# Mutations in a minibinder against Asp3

The target was accessory secretory protein Asp3 from Pseudobutyrivibrio.

Target sequence: MEKASWTVYWNEYSSDTYLYGSEIEYVARNNVRFKNELMPPGTVIKQWYSLTNYQAQRIEPALPIIDGESRYRIKVNVETPEDTGCLVRLVFLDRYEREAGDFTLRGKEAEFSCPLKTYSYRMQLINAGMTEFVFHSVIIEELESKD

Starting minibinder: SRPREEVIDRVVPKFPTYEDRRAFLRLAEAGMPVEEAAREVLRNDPAALARVLAWVRKVEAEVARRQ

The two are predicted to dock like this:
Amino acid sequence: MEKASWTVYWNEYSSDTYLYGSEIEYVARNNVRFKNELMPPGTVIKQWYSLTNYQAQRIEPALPIIDGESRYRIKVNVETPEDTGCLVRLVFLDRYEREAGDFTLRGKEAEFSCPLKTYSYRMQLINAGMTEFVFHSVIIEELESKD
Amino acid sequence: SRPREEVIDRVVPKFPTYEDRRAFLRLAEAGMPVEEAAREVLRNDPAALARVLAWVRKVEAEVARRQ
Repeated sequence: MEKASWTVYWNEYSSDTYLYGSEIEYVARNNVRFKNELMPPGTVIKQWYSLTNYQAQRIEPALPIIDGESRYRIKVNVETPEDTGCLVRLVFLDRYEREAGDFTLRGKEAEFSCPLKTYSYRMQLINAGMTEFVFHSVIIEELESKD
Repeated sequence: SRPREEVIDRVVPKFPTYEDRRAFLRLAEAGMPVEEAAREVLRNDPAALARVLAWVRKVEAEVARRQ
């Protein structure tokens, strides 16, 4: 049972956060309180990337690098007043930065496989009807290969 | 060619870092044979090289059979 596991946090230095009318409290790295009563449904609240623009040593990627055609489990630790208020979307990109597929999770946990030619990916937290939430983490785990 | 491009597309995601992925692409797109490019990029990581070479051979065989 070999497994790799990564915990993804909401870091406060990311430029990919929807800030217009947003109230954000960074209580701890695993405890970020977000409130915005004006954002439309479908708004991408925050985006994480697996591929960085920087070549400097010791810059950690926001998302773990994933192996093409492998299986993973995603676990979403976000508290909302109503469980249906947000979506987590993975957007898989080929080496030409074209969308190679996507995966959307509305619940707390799901398994996914990377599309055939996945080079990099993004993770999006999407407003699906909530005005406030507490973000703790997203966990990505590698599952045993079926090959 | 289209068969070669498919092999490259399926092989590159098996490299363990984005630096390795970019290096592999530079060599392969310059015309280096896919196995040779993998050996050059991963020369200092024998475990990754073994895994990637096994994958290259699997993909090449599959693509060749589907011509």

All structures and outcomes came from computing and comparing predicted complexes, not from measurement.

## Arg21Gln

Binder Arg21, in helix 2, lay against target Ile65 and Tyr119 and hydrogen-bonded to the backbones of Ile66 and Tyr119. The modeled complex suggested that Arg21Gln left binding about the same, and the starting design remained the running best.

Glutamine only grazed Ile65 and Tyr119, and the binder shifted. Among other changes, binder Asp9 gave up its salt bridge to target Arg95 and gained a hydrogen bond and packing with Tyr119, which may have offset the losses.

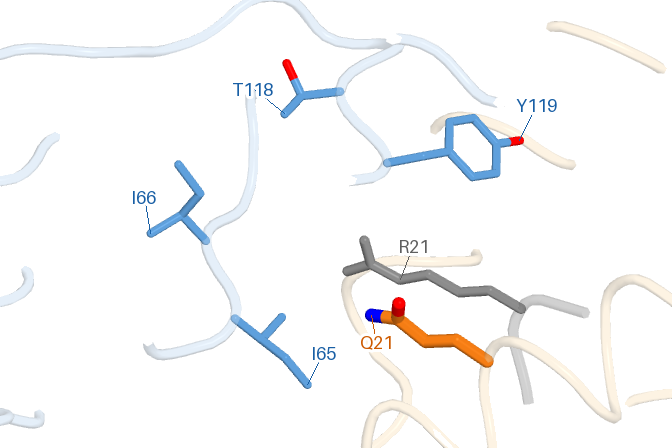
Arg21Gln, with the old side chain in gray, the new one in orange, and target Ile65, Ile66, Thr118 and Tyr119 in blue. The close-ups each come from a single predicted structure, whose polar contacts are dashed; some don't hold up in repeat predictions, and the text doesn't count them.

## Pro13Asp

Binder Pro13, in helix 1, rested on target Lys117 and Thr118. Pro13Asp was predicted to be strongly unfavorable for binding and was dropped.

The mutant could not be placed reliably on the target. One possible reason is repulsion between the new carboxylate and nearby target Asp67.

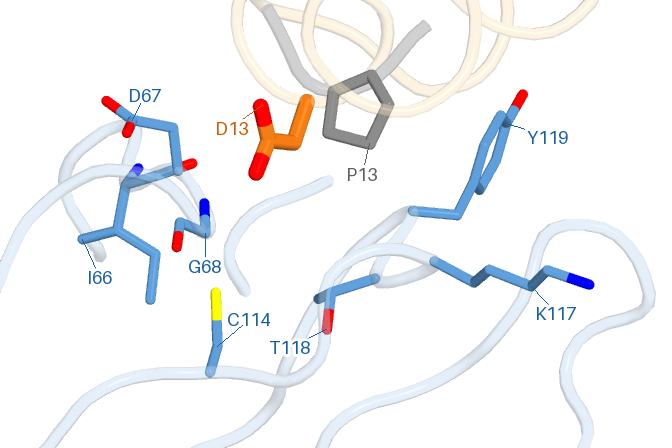
Pro13Asp with target Asp67, Gly68, Lys117 and Thr118.

## Tyr18Arg/Arg22Met/Lys58Tyr

Binder Tyr18, in helix 2, sat among target Ser50, Leu51, Ile65, Tyr119 and Ser120, hydrogen-bonding to Ser50 and the Tyr119 backbone. Binder Arg22 brushed target Leu51 and Tyr119, and binder Lys58, in helix 4, just reached target Asp147. My read on the prediction for Tyr18Arg/Arg22Met/Lys58Tyr: probably a large loss in affinity.

No dependable binding mode emerged, and the running best stood. A charge in the partly hydrophobic site of Tyr18 was a plausible cause, though the other mutations could have contributed.

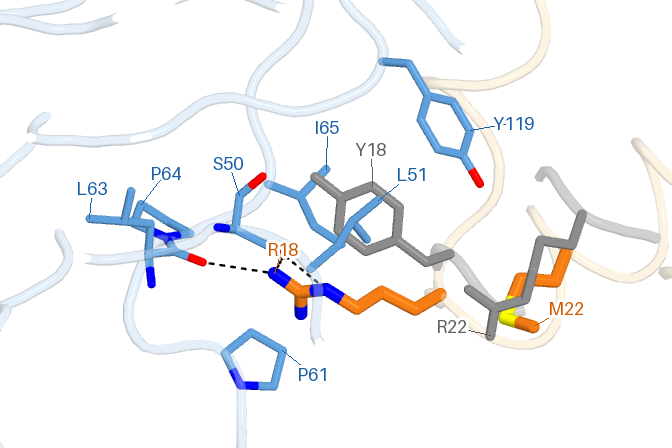
Tyr18Arg and Arg22Met with target Ser50, Leu51, Ile65 and Tyr119.

## Tyr18Leu

This mutation changed only binder Tyr18, which bridged target Ser50 and Tyr119. The modeled complex suggested that Tyr18Leu greatly loosened binding versus the running best, so it was not kept.

Its position on the target was uncertain. Leucine is hydrophobic but has neither a flat ring nor a hydroxyl, so hydrophobicity alone apparently did not satisfy this site.

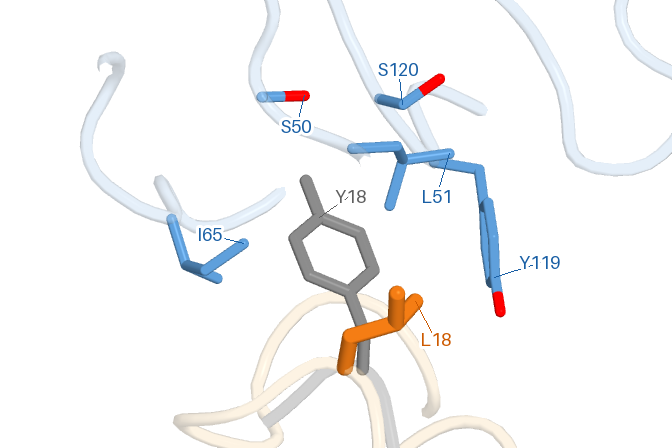
Tyr18Leu with target Ser50, Leu51, Ile65, Tyr119 and Ser120.

## Lys58Arg

Binder Lys58 made only glancing contact with Asp147, the target's last residue. Lys58Arg was computed to be neutral for binding and was not carried forward.

Arginine settled more fully against Asp147. The swap preserved the charge, and a little extra contact at a chain end probably mattered little.

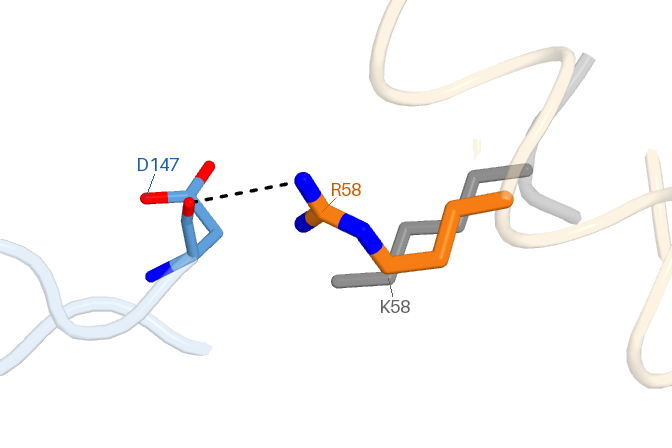
Lys58Arg with target Asp147.

## Tyr18Phe/Arg21Phe/Leu25Phe

Binder Tyr18, Arg21 and Leu25 lined one face of helix 2 and all touched target Tyr119, with Leu25 also meeting target Arg95. My read on Tyr18Phe/Arg21Phe/Leu25Phe: probably a steep fall in predicted affinity.

The mutant had no convincing placement and was set aside. Phenylalanine side chains cannot supply the hydrogen bonds made at positions 18 and 21, and three rings may have crowded this face. Neither explanation was isolated.

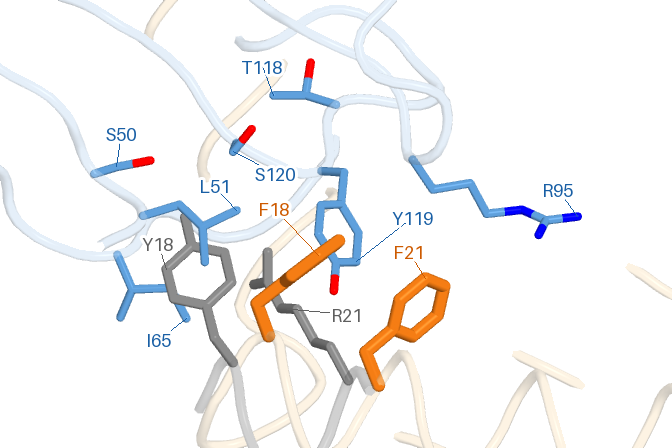
Tyr18Phe and Arg21Phe, laid onto the earlier design's pose, with target Ser50, Ile65, Arg95 and Tyr119.

## Arg22Leu

Binder Arg22, in helix 2, only skimmed target Leu51 and Tyr119. The modeled complex suggested that Arg22Leu made binding much looser than in the running best, which was retained.

No reliable complex was obtained, and the arginine's sparse contacts did not explain so large an effect. Its charge may have supported the binder's own fold or surface.

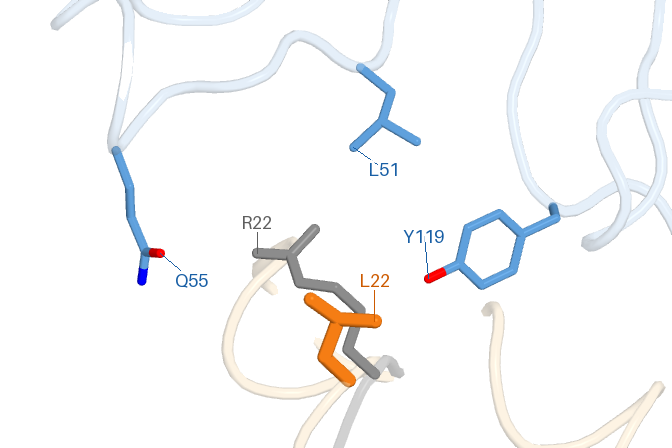
Arg22Leu with target Leu51, Gln55 and Tyr119.

## Pro13Gly

This mutation removed the binder's Pro13 ring, which leaned on target Lys117 and Thr118. Pro13Gly was predicted to be neutral for binding, and proline stayed.

Gly13 formed a main-chain hydrogen bond with the backbone of target Gly68, while binder Arg21 lost its packing against target Ile65. Unlike proline, glycine has an amide hydrogen to donate, and the new bond may have balanced the lost packing.

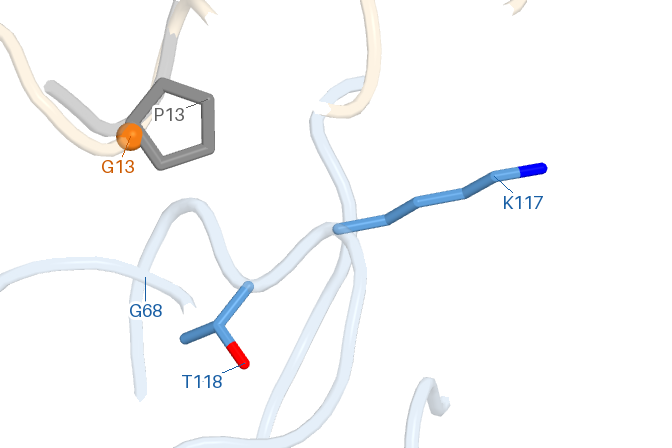
Pro13Gly with target Gly68, Lys117 and Thr118.

## Asp9Asn/Tyr18Phe/Arg21Gln

Binder Asp9, in helix 1, formed salt bridges with target Arg95 and Lys117, while binder Tyr18 and Arg21 hydrogen-bonded to the target's Tyr119 backbone. My read on Asp9Asn/Tyr18Phe/Arg21Gln: probably a major loss in modeled affinity.

The mutant lacked a trustworthy bound position and was discarded. Arg21Gln alone had been tolerated, which cast suspicion on losing the Asp9 charge, the Tyr18 hydroxyl, or several polar contacts at once.

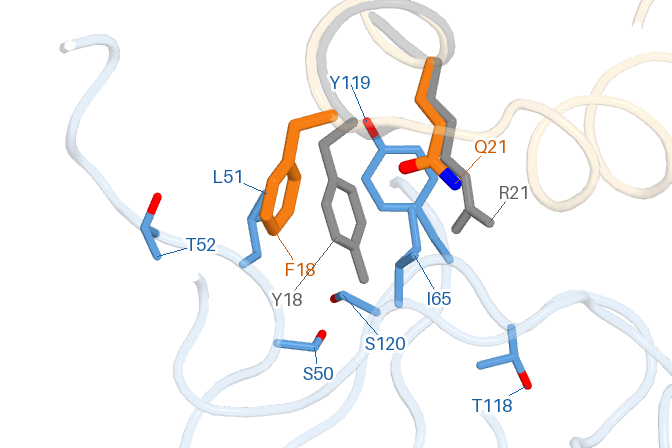
Tyr18Phe and Arg21Gln, laid onto the earlier design's pose, with target Ser50, Ile65 and Tyr119.

## Tyr18Ser

Binder Tyr18 filled the space beside target Leu51, Ile65 and Tyr119. The modeled complex suggested that Tyr18Ser sharply weakened binding versus the running best, so tyrosine was kept.

The new contacts could not be assigned. Serine retains a hydroxyl but was probably too short to reach the same partners or fill the space. Together with Tyr18Leu, this suggested a need for tyrosine's full shape.

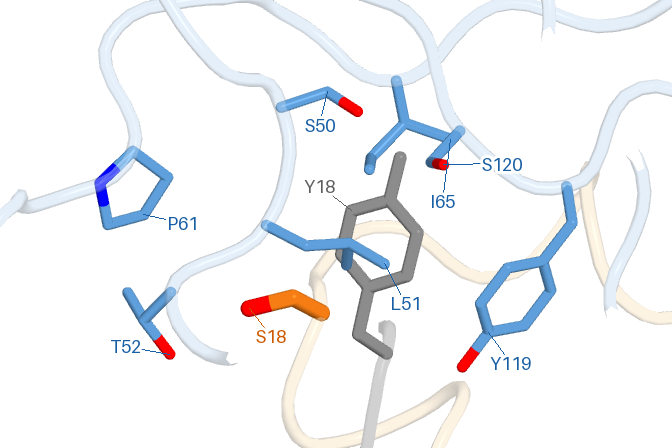
Tyr18Ser with target Ser50, Leu51, Ile65 and Tyr119.

## Arg21Tyr/Arg22Thr

Binder Arg21 held the target backbone at Ile66 and Tyr119, and its neighbor Arg22 lightly touched target Leu51 and Tyr119. Arg21Tyr/Arg22Thr was predicted to be unfavorable for binding and was not adopted.

Its placement was doubtful. The pair removed two positive charges and put a beta-branched residue into helix 2. Given the Arg22Leu result, losing Arg22 may have contributed.

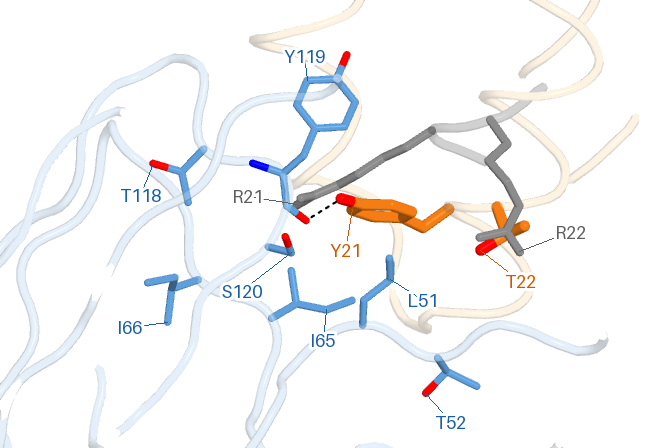
Arg21Tyr and Arg22Thr with target Leu51, Ile65, Ile66 and Tyr119.

## Glu5Val/Pro13Ala

In the binder's helix 1, Glu5 hydrogen-bonded to target Tyr96, and Pro13 sat against target Lys117 and Thr118. My read on Glu5Val/Pro13Ala: probably a gain in predicted affinity. This mutant became the running best.

Val5 only grazed target Arg95, Ala13 made a backbone hydrogen bond with target Gly68, and binder Arg21 gained a salt bridge to target Asp67. Glycine had made the same Gly68 bond without benefit, so that bond alone was an unlikely explanation. Alanine's greater helix preference or the valine could have helped.

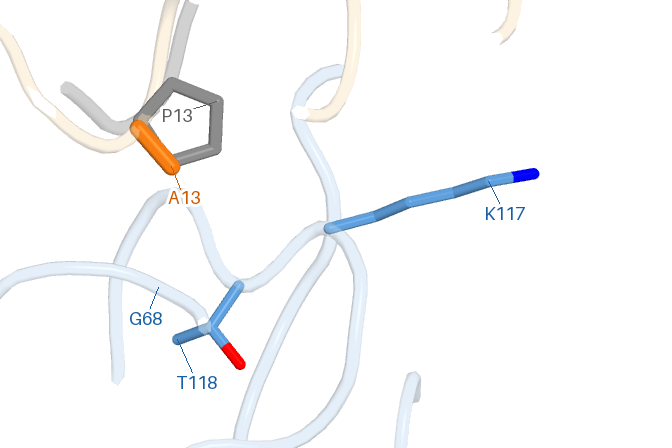
Pro13Ala with target Gly68, Lys117 and Thr118.

## Arg10Glu/Ala13Pro/Trp55Arg

Binder Arg10, in helix 1, paired with target Glu69 and lay on Leu116. Binder Ala13 bonded to target Gly68, and binder Trp55, in helix 4, rested against Glu69. The modeled complex suggested that Arg10Glu/Ala13Pro/Trp55Arg tightened binding. It became the running best, retaining Val5 and restoring Pro13.

Arg55 formed salt bridges with target Asp67 and Glu69, Glu10 kept only the Leu116 contact, and Pro13 returned to target Lys117 and Thr118. Binder Asp9 moved its packing from Lys117 to target Tyr96, adding a hydrogen bond there. Binder Lys14 traded hydrogen bonds to target Gly68 and Ser70 for an Asp67 salt bridge. Arginine plausibly suited this acidic loop better than tryptophan, although no mutant tested that change alone.

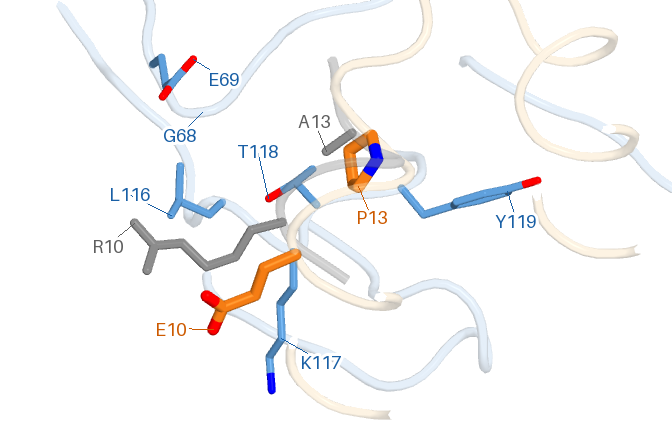
Ala13Pro and Arg10Glu with target Gly68, Glu69, Leu116, Lys117 and Thr118.

## Val12Leu/Arg55Tyr

Binder Val12, in helix 1, touched target Tyr119, and binder Arg55 paired with target Asp67 and Glu69. Val12Leu/Arg55Tyr was computed to be highly unfavorable for binding and was dropped.

No credible bound arrangement was found. Tyrosine could not replace the salt bridges, and leucine may have been too large beside Tyr119. Either could account for the loss.

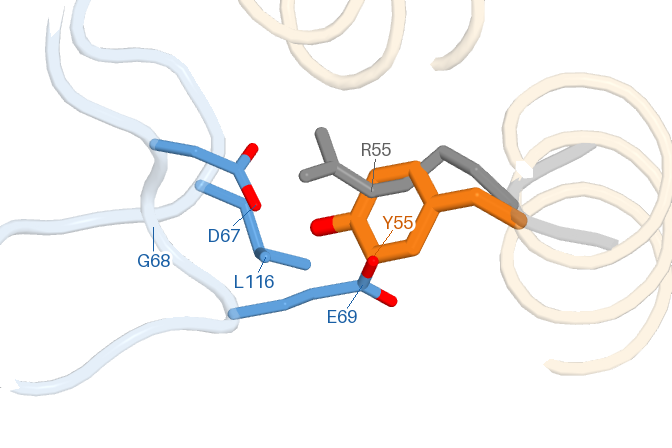
Arg55Tyr, laid onto the earlier design's pose, with target Asp67, Gly68, Glu69 and Leu116.

## Asn44Asp

Binder Asn44 lay in a loop and had no consistent contact with the target. My read on Asn44Asp: probably a gain in computed affinity. It was carried forward as the running best.

Asp44 made no lasting target contact either, so the contacts did not explain the gain. An indirect effect on the loop or on overall charge was possible.

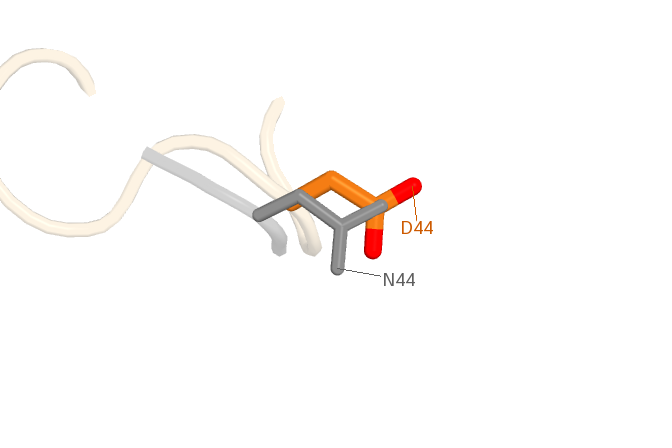
Asn44Asp, with no target residue close enough to be drawn.

## Val12Trp/Pro13His/Lys14Asn

In helix 1, binder Val12 met target Tyr119, binder Pro13 met target Lys117 and Thr118, and binder Lys14 formed salt bridges with target Asp67 and Glu69. The modeled complex suggested that Val12Trp/Pro13His/Lys14Asn bound far more loosely than the running best, which stayed.

The mutant could not be positioned with confidence. Two bulky rings may have overfilled a close-fitting surface, while asparagine removed a charge facing the acidic loop.

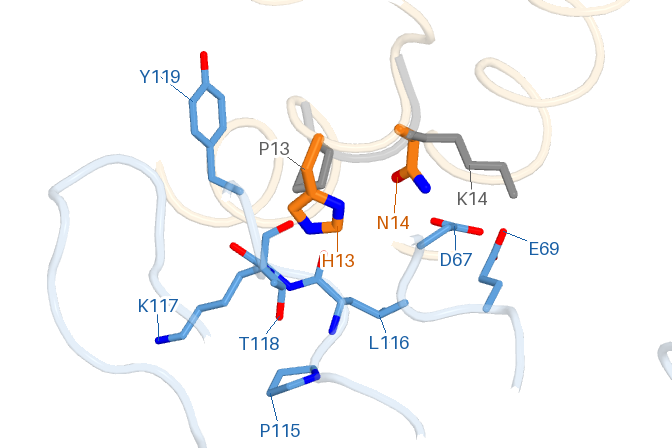
Pro13His and Lys14Asn, laid onto the earlier design's pose, with target Asp67, Glu69, Lys117 and Thr118.

## Glu10Tyr/Pro13Glu/Arg21Val

Binder Glu10 and Pro13 covered the target stretch from Leu116 to Thr118, and binder Arg21 lay on target Tyr119 and bonded to its backbone. Glu10Tyr/Pro13Glu/Arg21Val was predicted to be very unfavorable for binding and was not kept.

Its binding mode was unresolved. As with Pro13Asp, an acid at position 13 may have been repelled by target Asp67, but the other two mutations could also have been responsible.

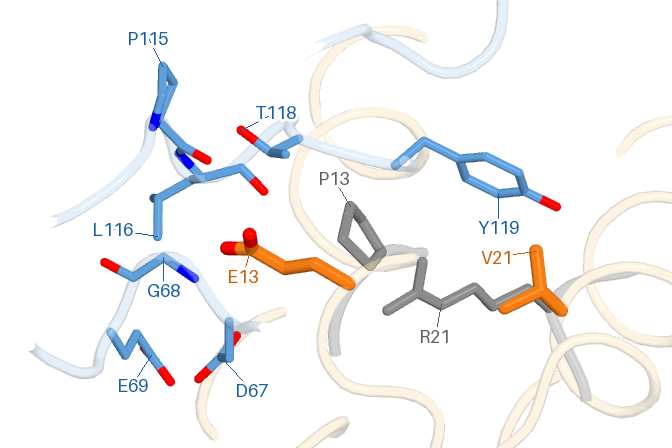
Pro13Glu and Arg21Val, laid onto the earlier design's pose, with target Asp67, Glu69, Thr118 and Tyr119.

## Lys14Tyr/Pro16Val

Binder Lys14 paired with target Asp67 and Glu69, and Pro16, in the following binder loop, just brushed target Ile65. My read on Lys14Tyr/Pro16Val: probably a large loss in predicted affinity. The running best was unchanged.

The binder adopted a different pose. Tyr14 lay on target Ile65 and hydrogen-bonded to Asp67, while Val16 met target Pro61 and Ile65 and made a backbone hydrogen bond with Thr52. These contacts apparently did not make up for losing the salt bridges and the earlier arrangement.

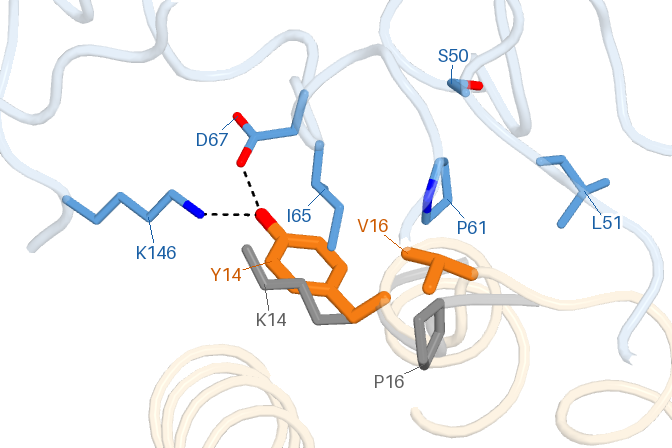
Lys14Tyr and Pro16Val, with the old binder laid onto the new pose, beside target Pro61, Ile65 and Asp67.

## Final design and what the target favors

The best design overall was Glu5Val/Arg10Glu/Asn44Asp/Trp55Arg. Its interface was modeled with confidence, and it was predicted to bind far better than the start.

Final sequence: SRPRVEVIDEVVPKFPTYEDRRAFLRLAEAGMPVEEAAREVLRDDPAALARVLARVRKVEAEVARRQ

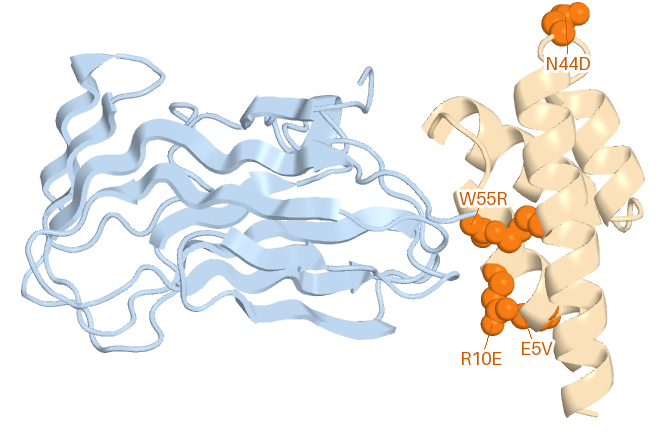
The whole final complex, with the target in pale blue, the binder in pale orange and side chains that differ from the start as orange spheres.

The predictions favored a tyrosine at binder position 18, packed among target Leu51, Ile65 and Tyr119 and hydrogen-bonded to Ser50 and the Tyr119 backbone. Binder Val12 and Arg21 also enclosed Tyr119, though glutamine was tolerated at 21. Binder position 13 suited compact, uncharged residues (proline, alanine or glycine), and binder Glu10 covered target Leu116.

Around this center, the predictions favored complementary charges. Binder Lys14, Arg55 and Lys58 faced the target's acidic Asp67/Glu69 loop, while binder Asp9 and Glu29 paired with target Arg95, against which binder Leu25 also rested. Binder Asp44 helped without steady contact, and Val5 was never assessed alone.

The predictions argued most directly against replacing binder Tyr18, putting aspartate at 13, or exchanging Arg22 for leucine. Mutants that enlarged Val12 or removed the positive charge at 14 or 55 also fared much worse, although each carried other mutations.